# Minibinder substitutions against Bacillota peptide deformylase

Target, peptide deformylase from Bacillota: MALRNIRQMGDPVLSKKSKEIKEMTLRIEELIEDMFDTMYEAGGVGLAAPQVGILKRLVVIDCSPEGDEPIVLINPEIIETSGEQTGYEGCLSLPGKSGIVTRPSYVKVRALNENMEEVELEGTELLARAFCHEIEHLDGHMYVEKVEGELVDASSIKEELEEEQ

Starting design, an 80-residue minibinder: SIAEENQDLLEVARLLLEKAPPGDNNFMYFLSPILMVLQQHGEEGLEVLREIQRIAEERGHKRAAFAAKFQIEFVERQLQ

Co-folded model of the target and the binder:
């Protein structure tokens, strides 16, 4: 029940590999709650533990419009991908910037849930993008490494958005 | 200038919010970094954050409205 500071691009923690979680503890339970609160209040659809300064392989996601479909991924691994989708991405760790990124349109993830039980989850469209985006943080990677063309200021793309919509 | 940037950010946010169908969250990867820039602008970003909140509420984008409200409250606390 506490908000955590979202670390910004350039912070060394964002470039490091996160370590596996071997067992659920009270501190990991609190971290999960804090990460969801931090994500929802920032308006994110996903958040990885390195973004709050904790080098553990933990991701939280909620792509639902109502904020009522939370997903916890502990020690996640992408085990299947197919298709392609291309669109703008942004990151809470890089305010005001955006870039075009191509991701699989379908992703299957194997992970542990909040009860440390193995699950396999499938995602398409936004959820597939979120799986890729958030899991890359656990290995110290950010979407800017995959941007096609240039990373741009979000304020500069209104003409492009008008054309697409 | 900050004022020009804030106006451009508002126009981008407005397009995202006005064109997204009900129940579509795809634009949140765009919107949340915009909200964070406006929050970082402090008092100068408040008018725009309030307008974004209003548009999000009108359009039924509950996640966006909640995020904008939180950023407004954060800025207001820093100004006190």
């Amino acid at each position: 029940m506490a908000l955590r500071n979202i670390r910004q691009m350039g912070d060394p923690v964002l470039s490091k590999k996160s370590k596996e979680i071997k067992e659920m503890t009270l501190r990991i339970e609190e971290l999960i709650e804090d990460m969801f609160d931090t994500m929802y209040e920032a308006g994110g659809v996903g958040l990885a533990a390195p973004q709050v300064g904790i080098l553990k392989r933990l991701v939280v996601i909620d792509c639902s419009p109502e904020g009522d479909e939370p997903i916890v991924l502990i020690n996640p691994e992408i085990i299947e991908t197919s298709g392609e989708q291309t669109g703008y991405e942004g990151c809470l760790s890089l305010p005001g910037k955006s870039g075009i990124v191509t991701r699989p349109s379908y992703v299957k993830v194997r992970a542990l849930n909040e009860n440390m039980e193995e699950v396999e989850l499938e995602g398409t469209e936004l959820l597939a993008r979120a799986f890729c985006h958030e899991i890359e943080h656990l290995d110290g990677h950010m979407y800017v490494e995959k941007v096609e063309g240039e990373l741009v200021d979000a304020s500069s793309i209104k003409e492009e958005l008008e054309e697409e919509q | 200038s900050i004022a020009e940037e804030n106006q451009d950010l508002l126009e981008v946010a407005r397009l995202l919010l006005e064109k997204a169908p009900p129940g579509d969250n795809n634009f949140m990867y765009f919107l949340s970094p915009i909200l964070m820039v406006l929050q970082q602008h402090g008092e100068e970003g408040l008018e725009v954050l309030r307008e974004i909140q209003r548009i999000a509420e009108e359009r039924g984008h509950k996640r966006a409205a909640f995020a904008a409200k939180f950023q407004i409250e954060f800025v207001e606390r820093q100004l006190q």

The site combined a pocket lined by target V45, L126, R129, A130 and H133 with neighboring loops and helices. Binder helix 2 lay across this pocket, helix 1 ran along target A154 to E162, and helix 4 faced target Y40, E41 and the D62 to G67 loop.

All structures and binding outcomes here were computed, and none was measured. Each mutant carried one binder substitution and was compared with the template, meaning the best design at that point.

## 1. M28->K

Against the template, the M28->K mutant was predicted to lose on affinity. Both side chains rested on target V45 from helix 2, so the contact itself survived. A charged lysine probably suited this nonpolar neighbor less well than methionine did. M28 was kept.

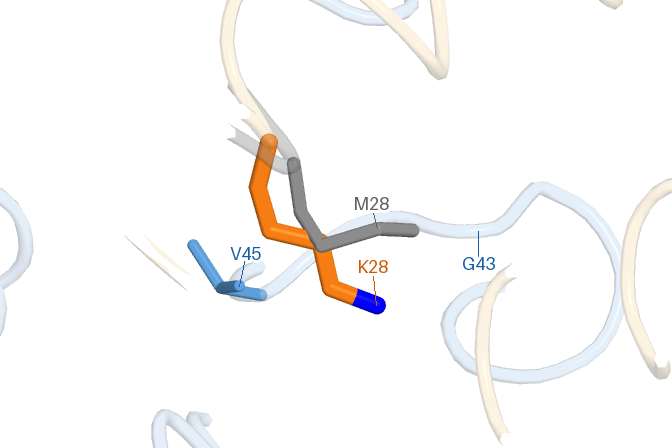
M28->K beside target G43 and V45, with the old side chain in gray, the new one in orange and target residues in blue. The close-ups each come from a single predicted structure, whose polar contacts are dashed; the description keeps to bonds found in a majority of the models.

## 2. K19->T

For K19->T, the prediction was essentially no change in binding. K19, in helix 1, had no consistent partner, whereas threonine touched target Q165 and hydrogen-bonded to it. Q165 ends the target chain shown and may have been too mobile to provide much grip. The template stayed the same.

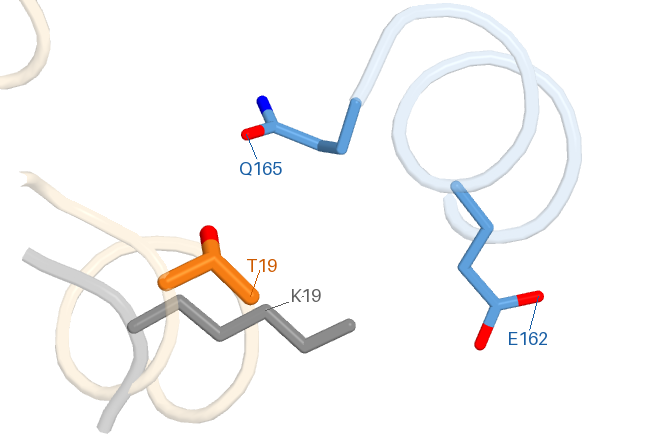
K19->T with target E162 and Q165.

## 3. L15->K

Against the target, L15->K made for a binder of unchanged predicted strength. The helix 1 leucine lay against target K158 and E162. Lysine formed a salt bridge with E162 and a hydrogen bond to the K158 backbone, apparently an even trade of nonpolar contact for polar. It was not carried forward.

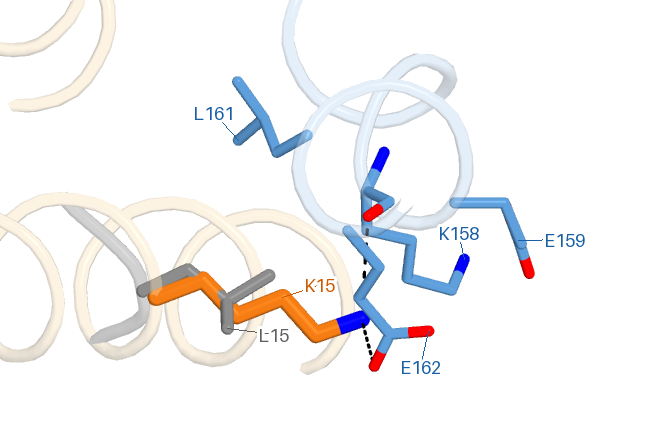
L15->K with target K158, E159, L161 and E162.

## 4. Y29->S

The Y29->S mutant, set against the template, was modelled as a weaker binder. From helix 2, tyrosine reached into the pocket formed by target V45, L126, R129, A130 and H133. Serine only grazed target Y88 and G90, and leaving the pocket empty was the likely cost. Y29 stayed.

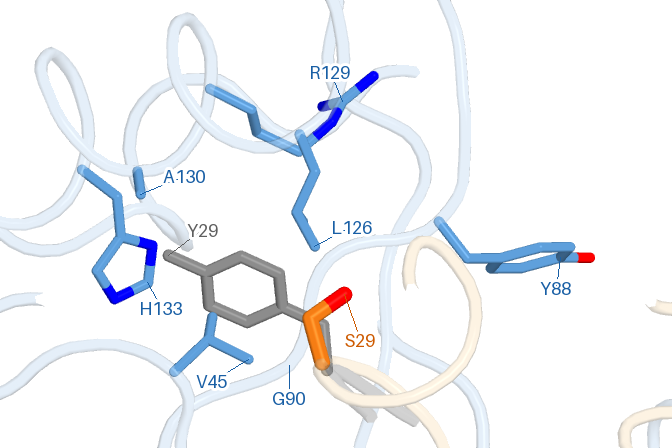
Y29->S with target V45, Y88, G90, L126, R129, A130 and H133.

## 5. S32->I

The S32->I mutant tied with the template on predicted affinity. In helix 2, serine had only skimmed target A42, G43, G44 and L92, while isoleucine settled against all but A42. Binder R63, however, lost its hydrogen bond to the target S64 backbone, which may have offset the added packing. Serine was retained.

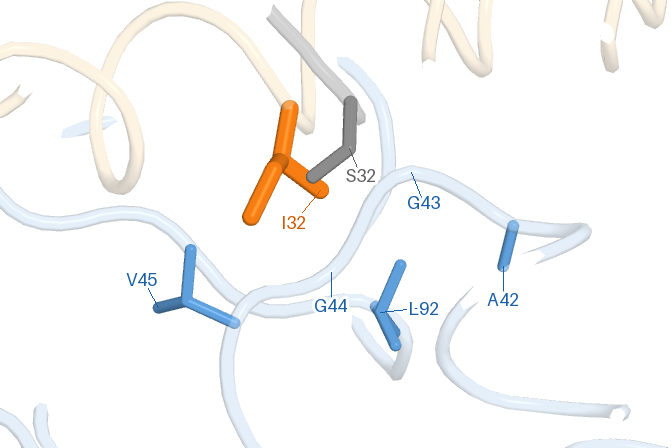
S32->I with target A42, G43, G44, V45 and L92.

## 6. N25->D

The computed call on N25->D was greatly enhanced binding. In the loop before helix 2, asparagine had hydrogen-bonded to the backbone of target C63 and S64 and leaned on target L126. Aspartate gave up those bonds and hardly reached L126, so its own contacts did not explain the gain.

Elsewhere, binder M28 picked up target L126, binder Q39 bonded to the target E41 backbone, and binder R63 exchanged contact with target G67 for V45. Releasing the loop may have let the helices seat better. This mutant became the template.

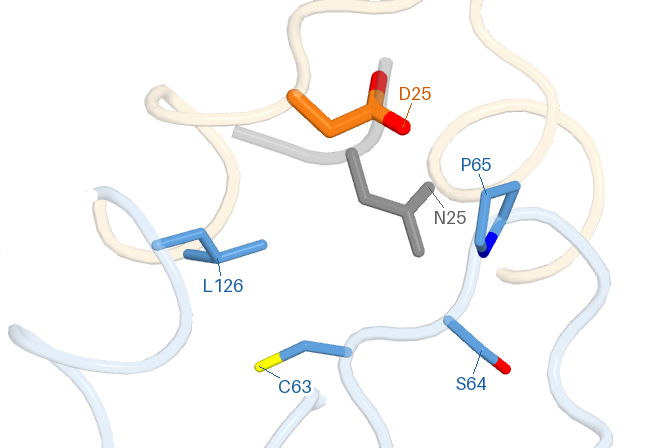
N25->D with target C63, S64, P65 and L126.

## 7. Q71->N

Q71->N made for a better predicted binder of the target. Both amides hydrogen-bonded from helix 4 to the target A42 backbone, but asparagine no longer pressed against A42 and G43, and binder Q39 lost its bond to target E41. The contacts offered no clear reason, though a shorter side chain may make the same bond with less loss of freedom. The substitution joined D25 in the template.

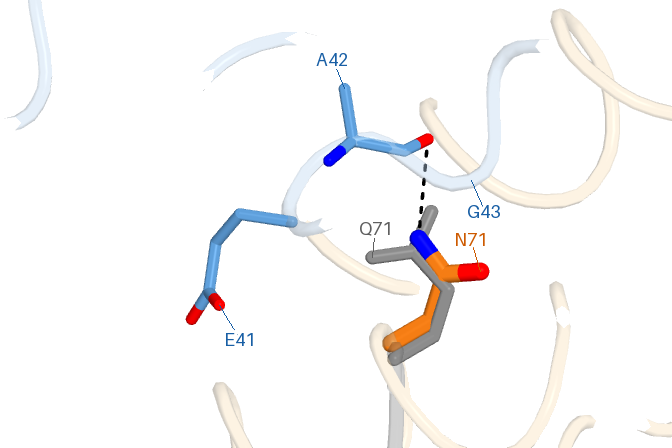
Q71->N with target E41, A42 and G43.

## 8. R63->F

Compared with the template, the R63->F mutant was expected to bind more weakly. The helix 4 arginine had hydrogen-bonded to the backbone of target G44, D62 and S64. Phenylalanine lay against target V45, C63, P65 and L126, but its ring has no hydrogen-bond donors, and packing apparently could not replace them. R63 was kept.

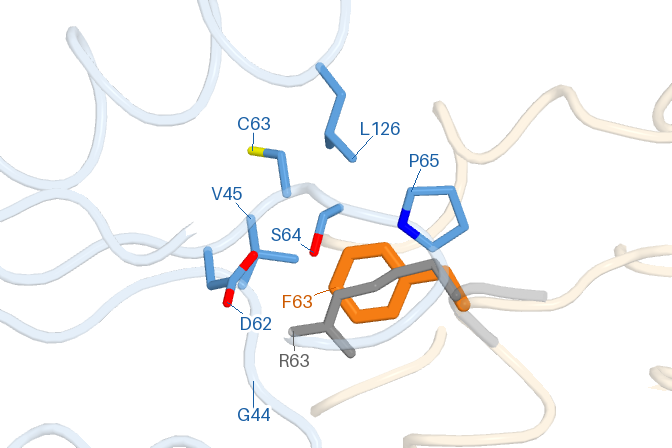
R63->F with target G44, V45, D62 to P65 and L126.

## 9. R63->S

Against the template, the R63->S mutant lost on predicted affinity. Serine kept only the main-chain hydrogen bond with target P65, which needs no particular side chain. Taken with the phenylalanine result, this suggested that the position needed both reach and hydrogen-bond donors. The template was unchanged.

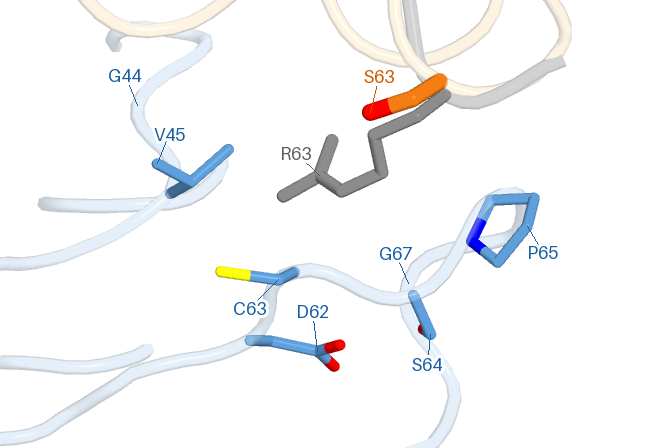
R63->S with target G44, V45, D62 to P65 and G67.

## 10. F74->L

For F74->L, the prediction was reduced binding. The helix 4 phenylalanine only brushed target L3 and E41, and leucine brushed E41 alone. Such marginal contacts did not account for the loss, although the ring may have supported the binder's own fold. F74 stayed.

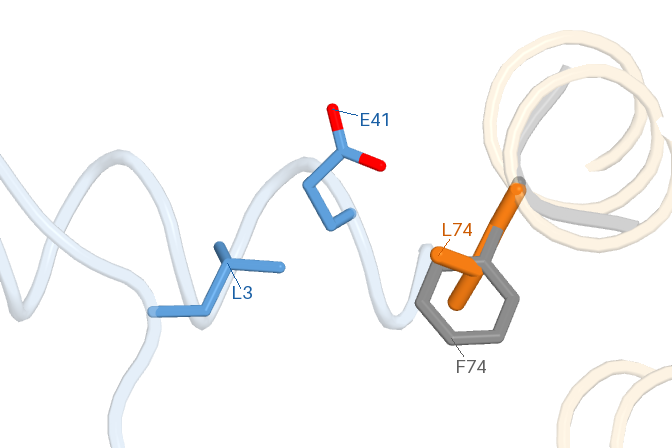
F74->L with target L3 and E41.

## 11. N26->H

Against the target, N26->H gave a binder modelled as about equally strong. The loop asparagine contacted target E125 and hydrogen-bonded to the target L126 backbone, while histidine made only glancing contact with L126. Those interactions therefore seemed to contribute little overall. The substitution was not adopted.

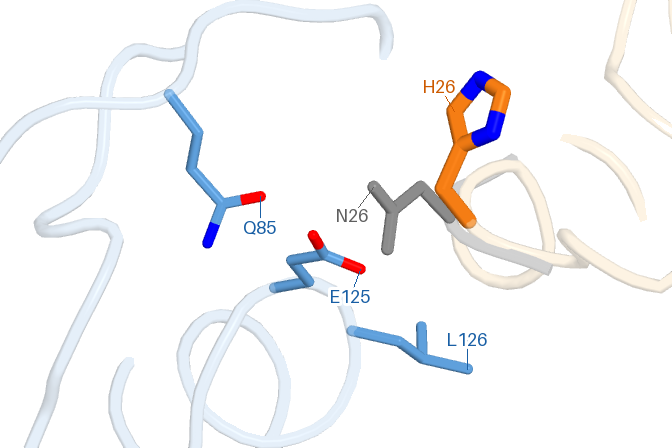
N26->H with target Q85, E125 and L126.

## 12. F30->Q

The F30->Q mutant, set against the template, was a weaker predicted binder. From helix 2, phenylalanine spanned target Y88, S98, A154, I157 and L161, a largely hydrophobic patch. Glutamine held only Y88, presumably because a flexible polar chain could not cover the surface as the ring had. F30 was retained.

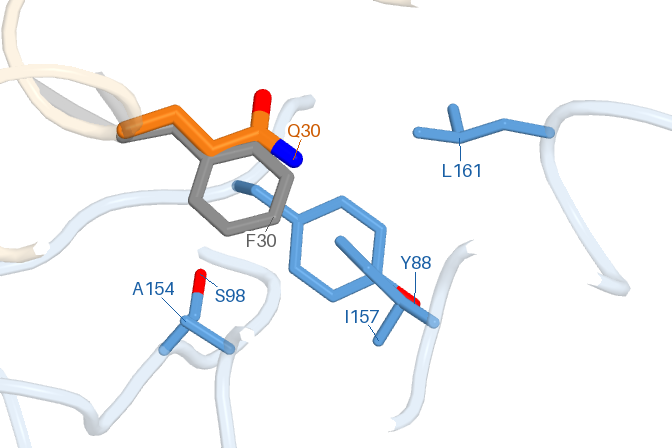
F30->Q with target Y88, S98, A154, I157 and L161.

## 13. F66->I

The F66->I mutant drew level with the template on computed affinity. The helix 4 ring had rested on target Y40, E66 and G67, and isoleucine reached only E66. The broader aromatic coverage appeared dispensable here, at least with another hydrophobic residue in its place. The template kept F66.

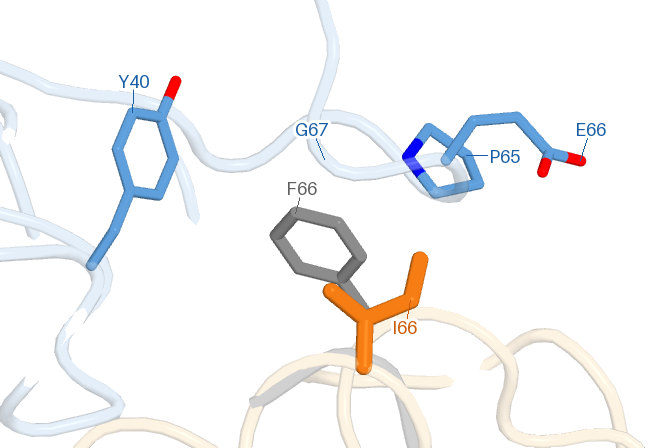
F66->I with target Y40, P65, E66 and G67.

## 14. L35->V

The predicted effect of L35->V was to reduce binding. Leucine scarcely met target G43, and valine was similarly marginal at A42 and G43, so direct contacts explained little. Binder R63 lost its bond to the target S64 backbone, but that also happened in neutral mutants. Valine, a poorer helix former, may have unsettled helix 2. L35 stayed.

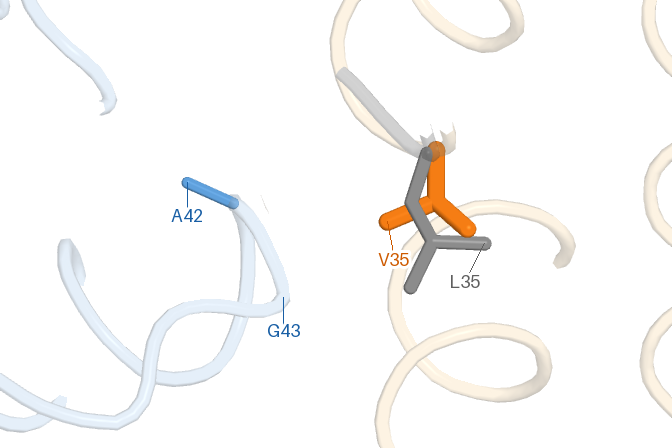
L35->V with target A42 and G43.

## 15. F30->E

Against the target, F30->E made for a far worse predicted binder. Glutamate touched target Y88 and hydrogen-bonded to its backbone but, like glutamine, abandoned S98, A154, I157 and L161. The larger penalty plausibly came from placing a negative charge at a hydrophobic patch, with target E89 nearby. Phenylalanine again remained.

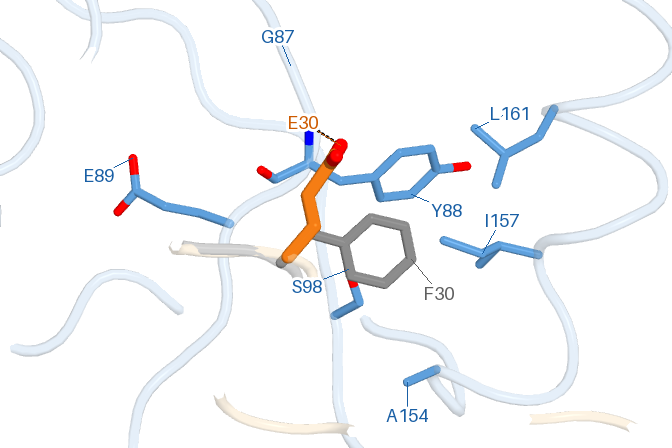
F30->E with target Y88, E89, S98, A154, I157 and L161.

## 16. M36->Y

The M36->Y mutant, compared with the template, was modelled as a stronger binder. The helix 2 methionine had contacted target A42 and P95. Tyrosine preserved these and added target I6 and L92, while binder Q39 regained its bond to the target E41 backbone. That bond had also returned in weaker mutants, so fuller coverage of the nonpolar surface was the likelier cause. Y36 entered the template.

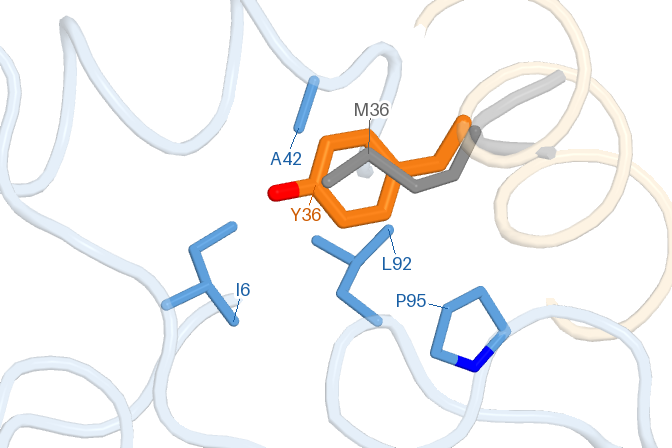
M36->Y with target I6, A42, L92 and P95.

## 17. F70->Y

Against the template, the F70->Y mutant was predicted to tie on affinity. Either ring sat on target Y40 and E41 from helix 4, and the added hydroxyl found no hydrogen-bond partner on the target. F70 was kept.

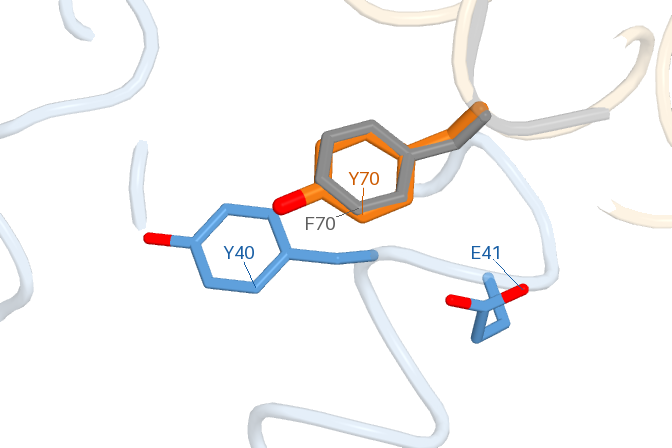
F70->Y with target Y40 and E41.

## Final design and target preferences

The best design combined N25->D, Q71->N and M36->Y. It was predicted to bind far better than the starting design, and its interface was modelled with confidence.

Final sequence: SIAEENQDLLEVARLLLEKAPPGDDNFMYFLSPILYVLQQHGEEGLEVLREIQRIAEERGHKRAAFAAKFNIEFVERQLQ

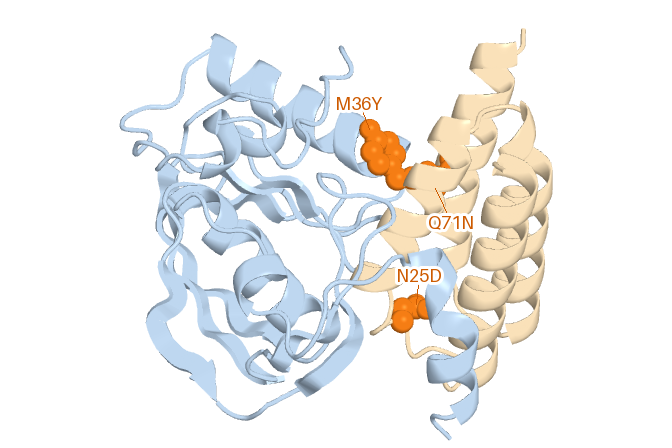
The whole final complex, with the target in pale blue, the binder in pale orange and the side chains changed by N25->D, M36->Y and Q71->N as orange spheres.

The predictions favored large aromatic side chains along binder helix 2: Y29 in the pocket around target V45, L126 and H133, F30 across target Y88, I157 and L161, and Y36 over target I6, A42, L92 and P95. On helix 4 they favored R63, a long hydrogen-bond donor for the backbone of target G44, D62 and S64, and the short amide N71 at target A42. Aspartate at binder position 25 gave the largest predicted gain despite making little contact itself. Binder M28, L35 and F74 were also preferred to their replacements, the latter two possibly for structural reasons.

Binder positions 15, 19, 26, 32, 66 and 70 each tolerated the substitution tried, and an extra hydrogen bond or salt bridge from helix 1 brought no predicted benefit. The predictions disfavored serine at position 29, lysine at 28, phenylalanine or serine at 63, the smaller hydrophobic residues tried at 35 and 74, and a polar or, above all, acidic side chain at 30.